A phenylalanine sits on a helix of NADH-quinone oxidoreductase subunit E from Eubacteriales, among leucines and polar side chains. That patch is the target for a 90-residue helical minibinder.

Target sequence: MSEQERQTEEILSYYSTQKDRAEQSVIVQMLQELKEVNAVLTEELKSRAAQATGVSLSFIDLLIRTYPSLKKSACAHEITVCSGERCGRKKGAELIAQIRKELQIGKNNISCDGKYYLKVQNCLKQCRTSPNFMIDKKIYKNVRPEDIHSIFSQYGKK

Starting binder: GPSPEEREREAERIRERDKFLAKANKFFKEQEELPENEEDLKFNKKLEKELSDLVDEYVEALEEEDEDAAEDTEERFEEVVKAHKKRMAA

Every structure and binding outcome here is a computed prediction, untested by experiment.

The binder's first helix lays Leu21 against target Gln24, Leu62 and Thr66, and Asn25 and Phe28 against target Phe59, while Asp18 hydrogen-bonds to target Gln24 and Tyr67. Its second helix reaches target Ser58, Leu62 and Arg65. Mutations are always in the binder, and each mutant is compared with the working design, the best so far.

Is aspartate 53 to glutamate, with valine 59 to isoleucine, an improvement or a regression? Neither; predicted binding is on par. Position 53, on the second helix, makes no steady contact either way. Nearby, the longer Ile59 rests on target Thr66, which valine only grazed, but the mutant gains nothing overall and is set aside.

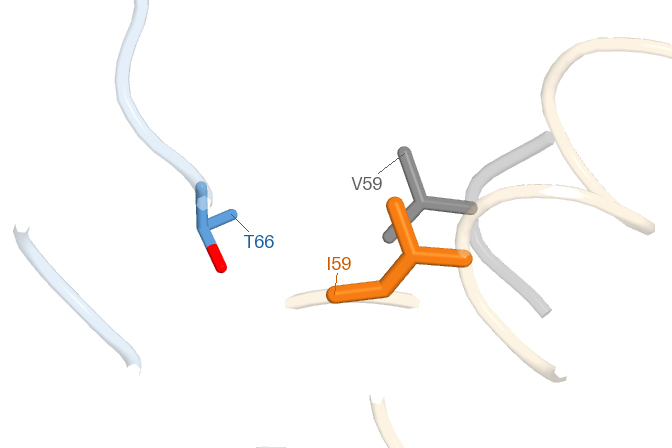
Valine 59 to isoleucine beside target Thr66, with the old side chain gray, the new one orange and target residues blue. Here and below, any dashes link polar atoms that lie close in one sampled model; the discussion ignores those that don't recur across predictions.

True or false: threonine 73 to valine strengthens binding? False; predicted binding is essentially unchanged. Neither side chain holds a contact with the target from this spot on the third helix, which probably explains the indifference. Threonine stays.

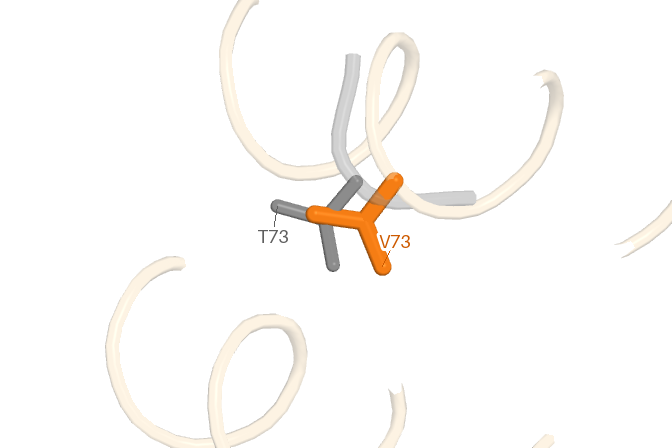
Threonine 73 to valine, with no target residue near enough to draw.

Might aspartate 18 to asparagine, with asparagine 25 to histidine, bind more poorly? Yes, far poorer binding is expected, and no reliable bound arrangement emerges. The first mutation removes the charge facing target Gln24 and Tyr67; the second puts a bulkier ring against target Phe59. Either could be responsible.

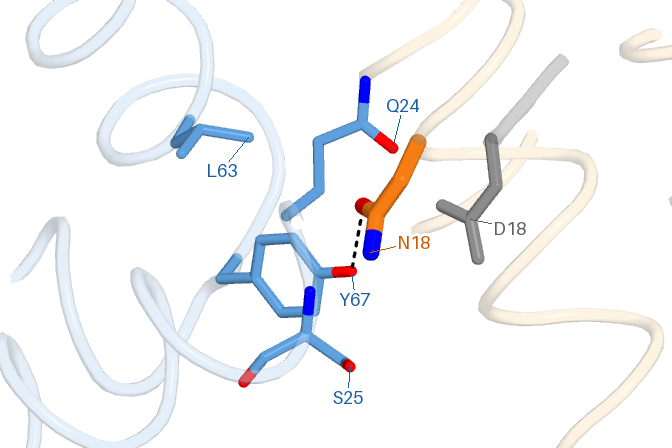
Aspartate 18 to asparagine near target Gln24, Ser25, Leu63 and Tyr67.

Would we regret ordering phenylalanine 28 to methionine? Probably; predicted binding is much worse, and the binder's placement becomes uncertain. Phe28 lay against target Ser58 and Phe59. Methionine is also hydrophobic, but a flexible chain may be a poor substitute for that flat, rigid ring.

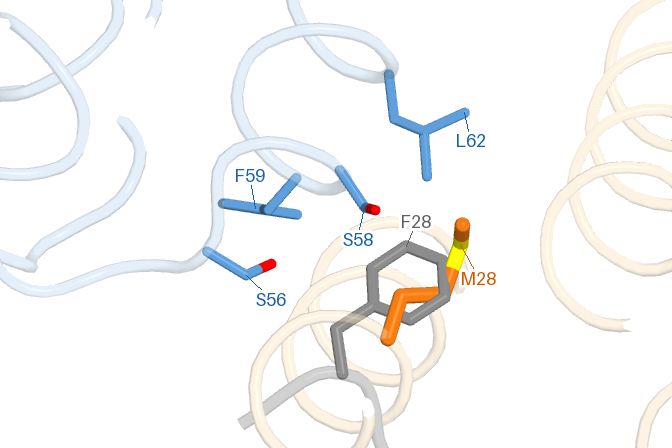
Phenylalanine 28 to methionine, overlaid on the earlier pose, with target Ser56, Ser58, Phe59 and Leu62.

Say we engineer in aspartate 18 to serine: gain, loss or no real change? A large predicted loss, with no convincing complex. Serine can hydrogen-bond, but it is shorter and uncharged, and probably cannot engage target Gln24 and Tyr67 together as the carboxylate does.

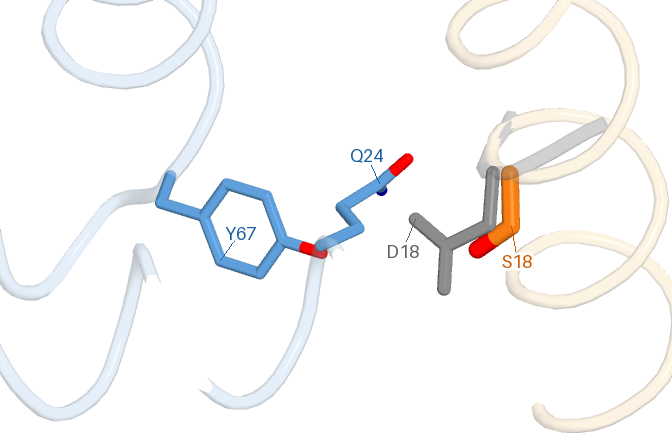
Aspartate 18 to serine, overlaid on the earlier pose, with target Gln24 and Tyr67.

Does phenylalanine 28 to isoleucine improve on the working design or regress? It regresses sharply in the prediction, leaving the binding mode unresolved. Two nonaromatic replacements have now fared badly, suggesting that the surface at target Ser58 and Phe59 needs the ring's shape as well as its hydrophobicity.

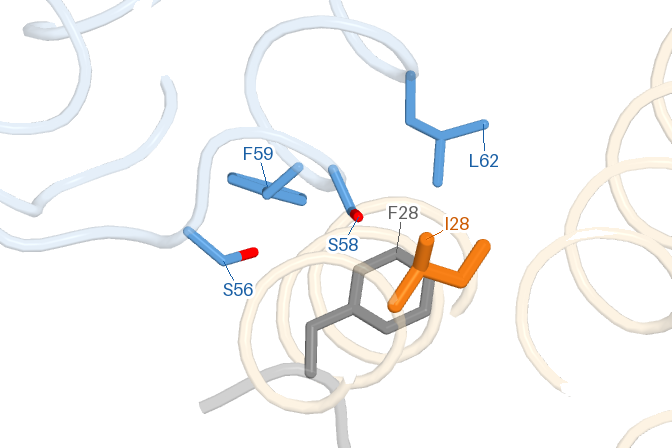
Phenylalanine 28 to isoleucine, overlaid on the earlier pose, with target Ser56, Ser58, Phe59 and Leu62.

True or false: asparagine 25 to threonine, with glutamate 48 to lysine, tightens binding? False; predicted binding is far weaker, without a dependable pose. Threonine brings a branched side chain to target Phe59, while lysine reverses the charge of a second-helix residue that hydrogen-bonded to target Ser58. Their effects cannot be separated.

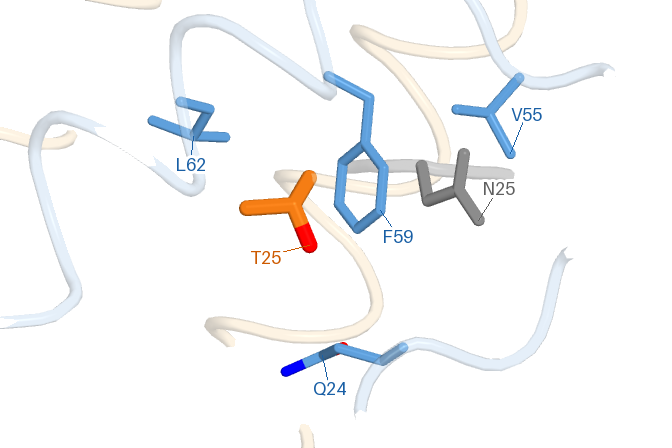
Asparagine 25 to threonine, overlaid on the earlier pose, with target Gln24, Val55, Phe59 and Leu62.

Should we expect poorer binding from leucine 21 to isoleucine? Yes, much poorer, and the model cannot place the binder with confidence. Leu21 nestled among target Gln24, Leu62 and Thr66. Isoleucine is the same size but branches nearer the backbone, so the fit likely depends on shape.

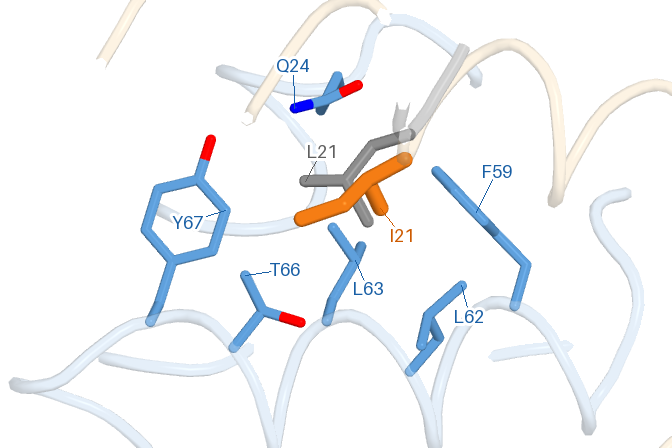
Leucine 21 to isoleucine, overlaid on the earlier pose, with target Gln24, Phe59, Leu62, Leu63, Thr66 and Tyr67.

Is arginine 17 to alanine, with glutamate 48 to serine, an order we would regret? Probably; predicted binding falls steeply and no trustworthy complex forms. Arg17 leaned on target Thr66 and Tyr67, and Glu48 reached target Ser58. Shortening both may loosen opposite edges of the interface, though neither is tested alone.

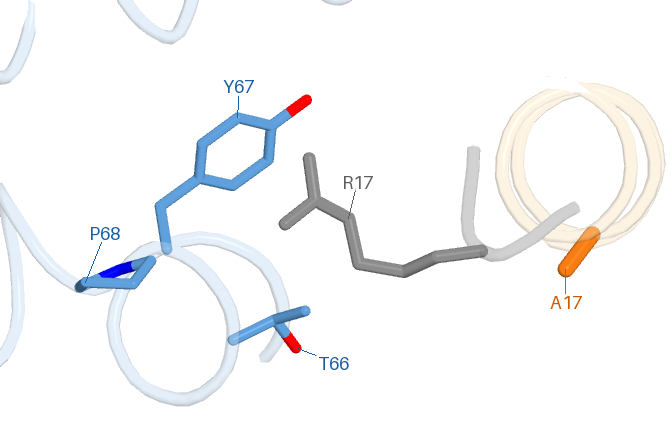
Arginine 17 to alanine, overlaid on the earlier pose, with target Thr66, Tyr67 and Pro68.

Suppose we make serine 52 to threonine: gain, loss or no change? A predicted loss. Ser52, on the second helix, made a backbone hydrogen bond to target Arg65; threonine instead presses on target Leu62. Binder Asp53 gains a salt bridge to Arg65, but binder Arg17 leaves target Thr66. The extra methyl may shift the helices unfavorably.

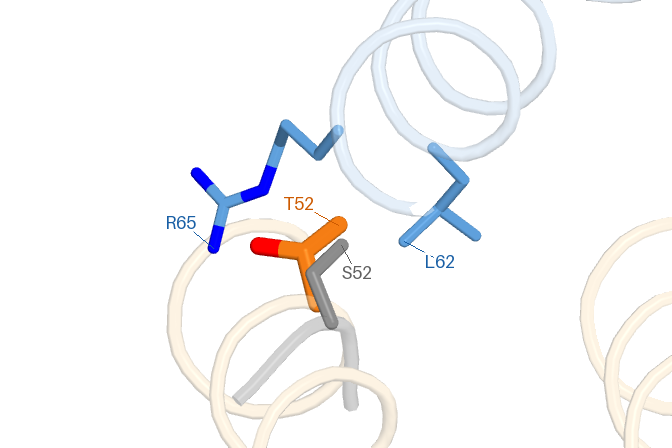
Serine 52 to threonine beside target Leu62 and Arg65.

Is aspartate 56 to glutamate, with valine 80 to alanine, a step forward or back? Forward; predicted binding improves, and this becomes the working design. Glu56 keeps the salt bridge to target Arg65 and, being one methylene longer, also lies against it. Binder Asp53 adds another salt bridge there, and binder Val59 replaces Arg17 against target Thr66. Position 80, on the third helix, has no steady contact before or after. Glutamate is the likelier cause, but is not isolated.

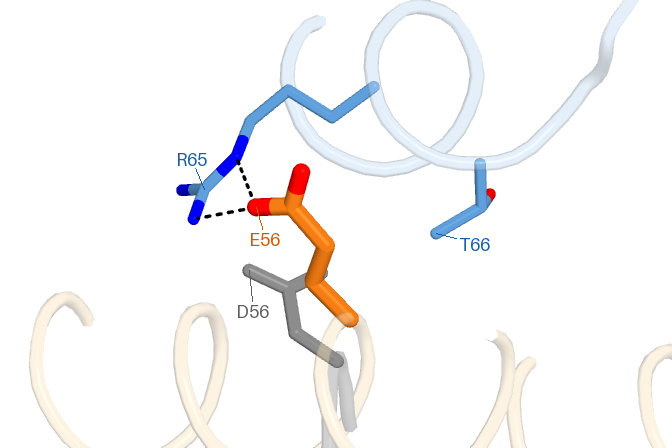
Aspartate 56 to glutamate beside target Arg65 and Thr66.

True or false: leucine 21 to alanine strengthens binding? False; predicted binding is far weaker, with no credible pose. In the working design, Leu21 touches target Gln24, Phe59, Leu62 and Tyr67. A lone methyl would presumably leave a hollow in the middle of the interface.

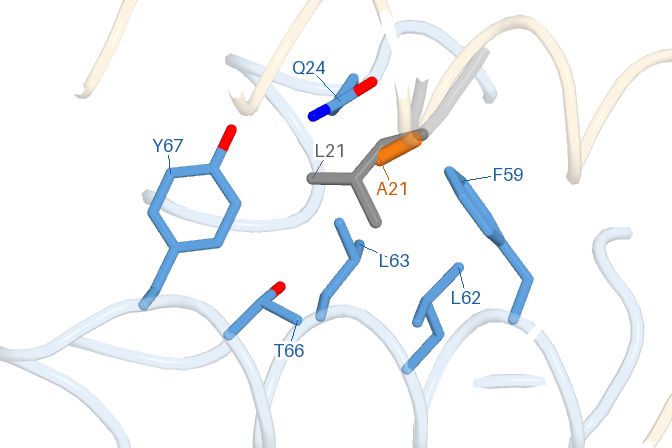
Leucine 21 to alanine amid target Gln24, Phe59, Leu62, Leu63, Thr66 and Tyr67.

Might asparagine 25 to aspartate bind more poorly? Yes, poorer binding is expected. Aspartate still meets target Phe59, but binder Leu21 loses touch with target Gln24. The shape hardly changes, so the likely cost is a negative charge beside a nonpolar ring.

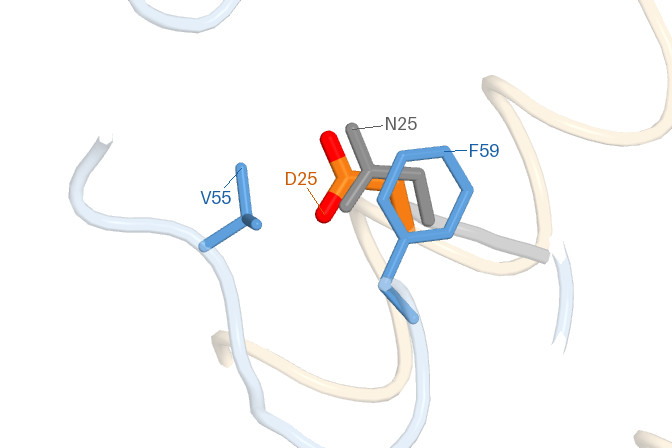
Asparagine 25 to aspartate beside target Val55 and Phe59.

Would we regret glutamine 31 to glutamate, with glutamate 56 to aspartate? Probably; predicted binding gets worse. Position 31 makes no steady contact in either form. Asp56 retains the salt bridge to target Arg65 but no longer lies against it, and binder Asp53 loses its own bridge, although Arg17 returns to target Thr66. This supports the longer acid at 56 without ruling out an effect from 31.

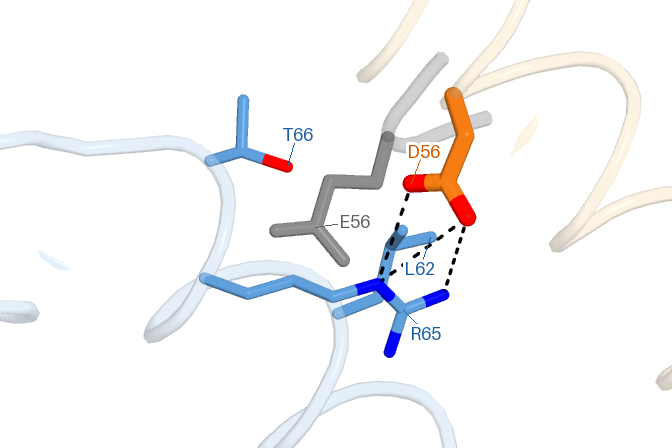
Glutamate 56 to aspartate near target Leu62, Arg65 and Thr66.

Say we combine leucine 21 to isoleucine with glutamate 32 to leucine: gain, loss or neither? A large predicted loss. Ile21 trades target Leu62 for Thr66, and Leu32 loses glutamate's faint touch on target Ser56. Binder Glu48 settles against target Ser58, but Asp18 loses its hydrogen bond to target Gln24 and Phe28 lifts off target Ser58 and Phe59. Isoleucine fared badly alone, making it the main suspect.

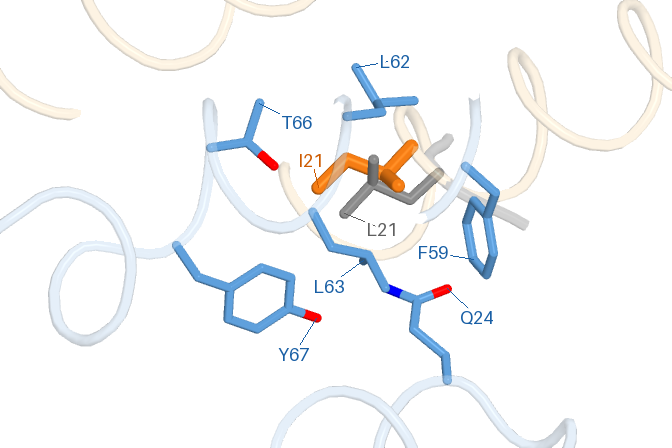
Leucine 21 to isoleucine amid target Gln24, Phe59, Leu62, Leu63, Thr66 and Tyr67.

Is proline 35 to alanine an improvement or a regression? A predicted improvement, and it is kept. Neither residue makes steady target contact from this loop, though binder Glu48 now rests against target Ser58. A freer backbone may help the helices settle, but the contacts do not establish why.

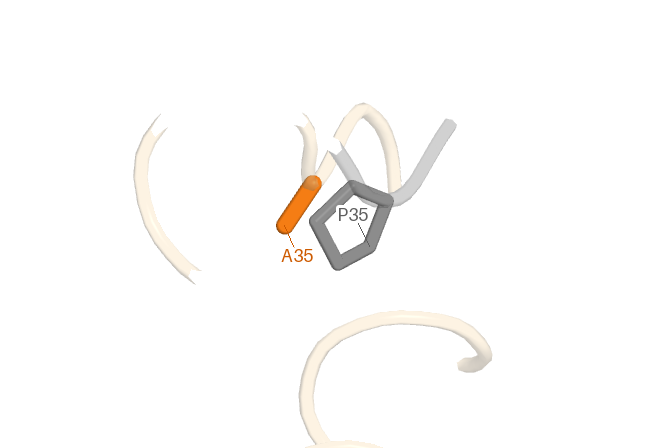
Proline 35 to alanine, with the old binder overlaid on the new pose and no target residue near enough to draw.

The best design carries proline 35 to alanine, aspartate 56 to glutamate and valine 80 to alanine. It is predicted to bind far better than the start, with a confidently modelled interface.

Final binder: GPSPEEREREAERIRERDKFLAKANKFFKEQEELAENEEDLKFNKKLEKELSDLVEEYVEALEEEDEDAAEDTEERFEEAVKAHKKRMAA

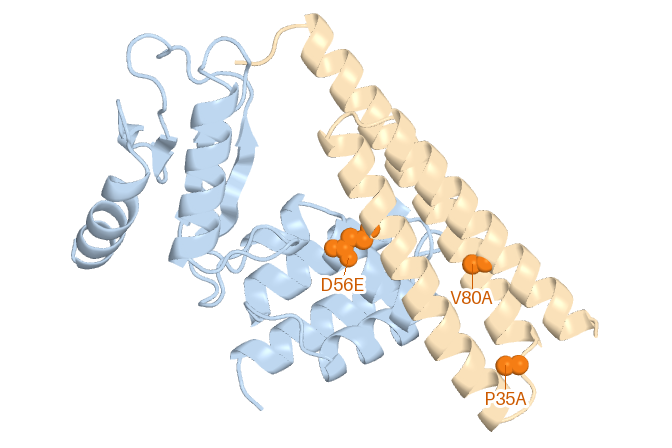
The final complex, with the target pale blue, the binder pale orange and side chains that differ from the start as orange spheres.

For this target, the predictions favor a closely fitted first helix: leucine at 21 in the hydrophobic center, phenylalanine at 28 and neutral asparagine at 25 against target Phe59, and aspartate at 18 bridging target Gln24 and Tyr67. On the second helix they favor serine at 52 and acids facing target Arg65, with aspartate at 53 and probably glutamate at 56. Binder Arg17 on target Tyr67 and Glu48 on target Ser58 seem worth keeping, although they were changed only in pairs. The predictions argue against shrinking 18 or 21, branching near the backbone at 21 or 52, removing the ring at 28, or placing a negative charge at 25.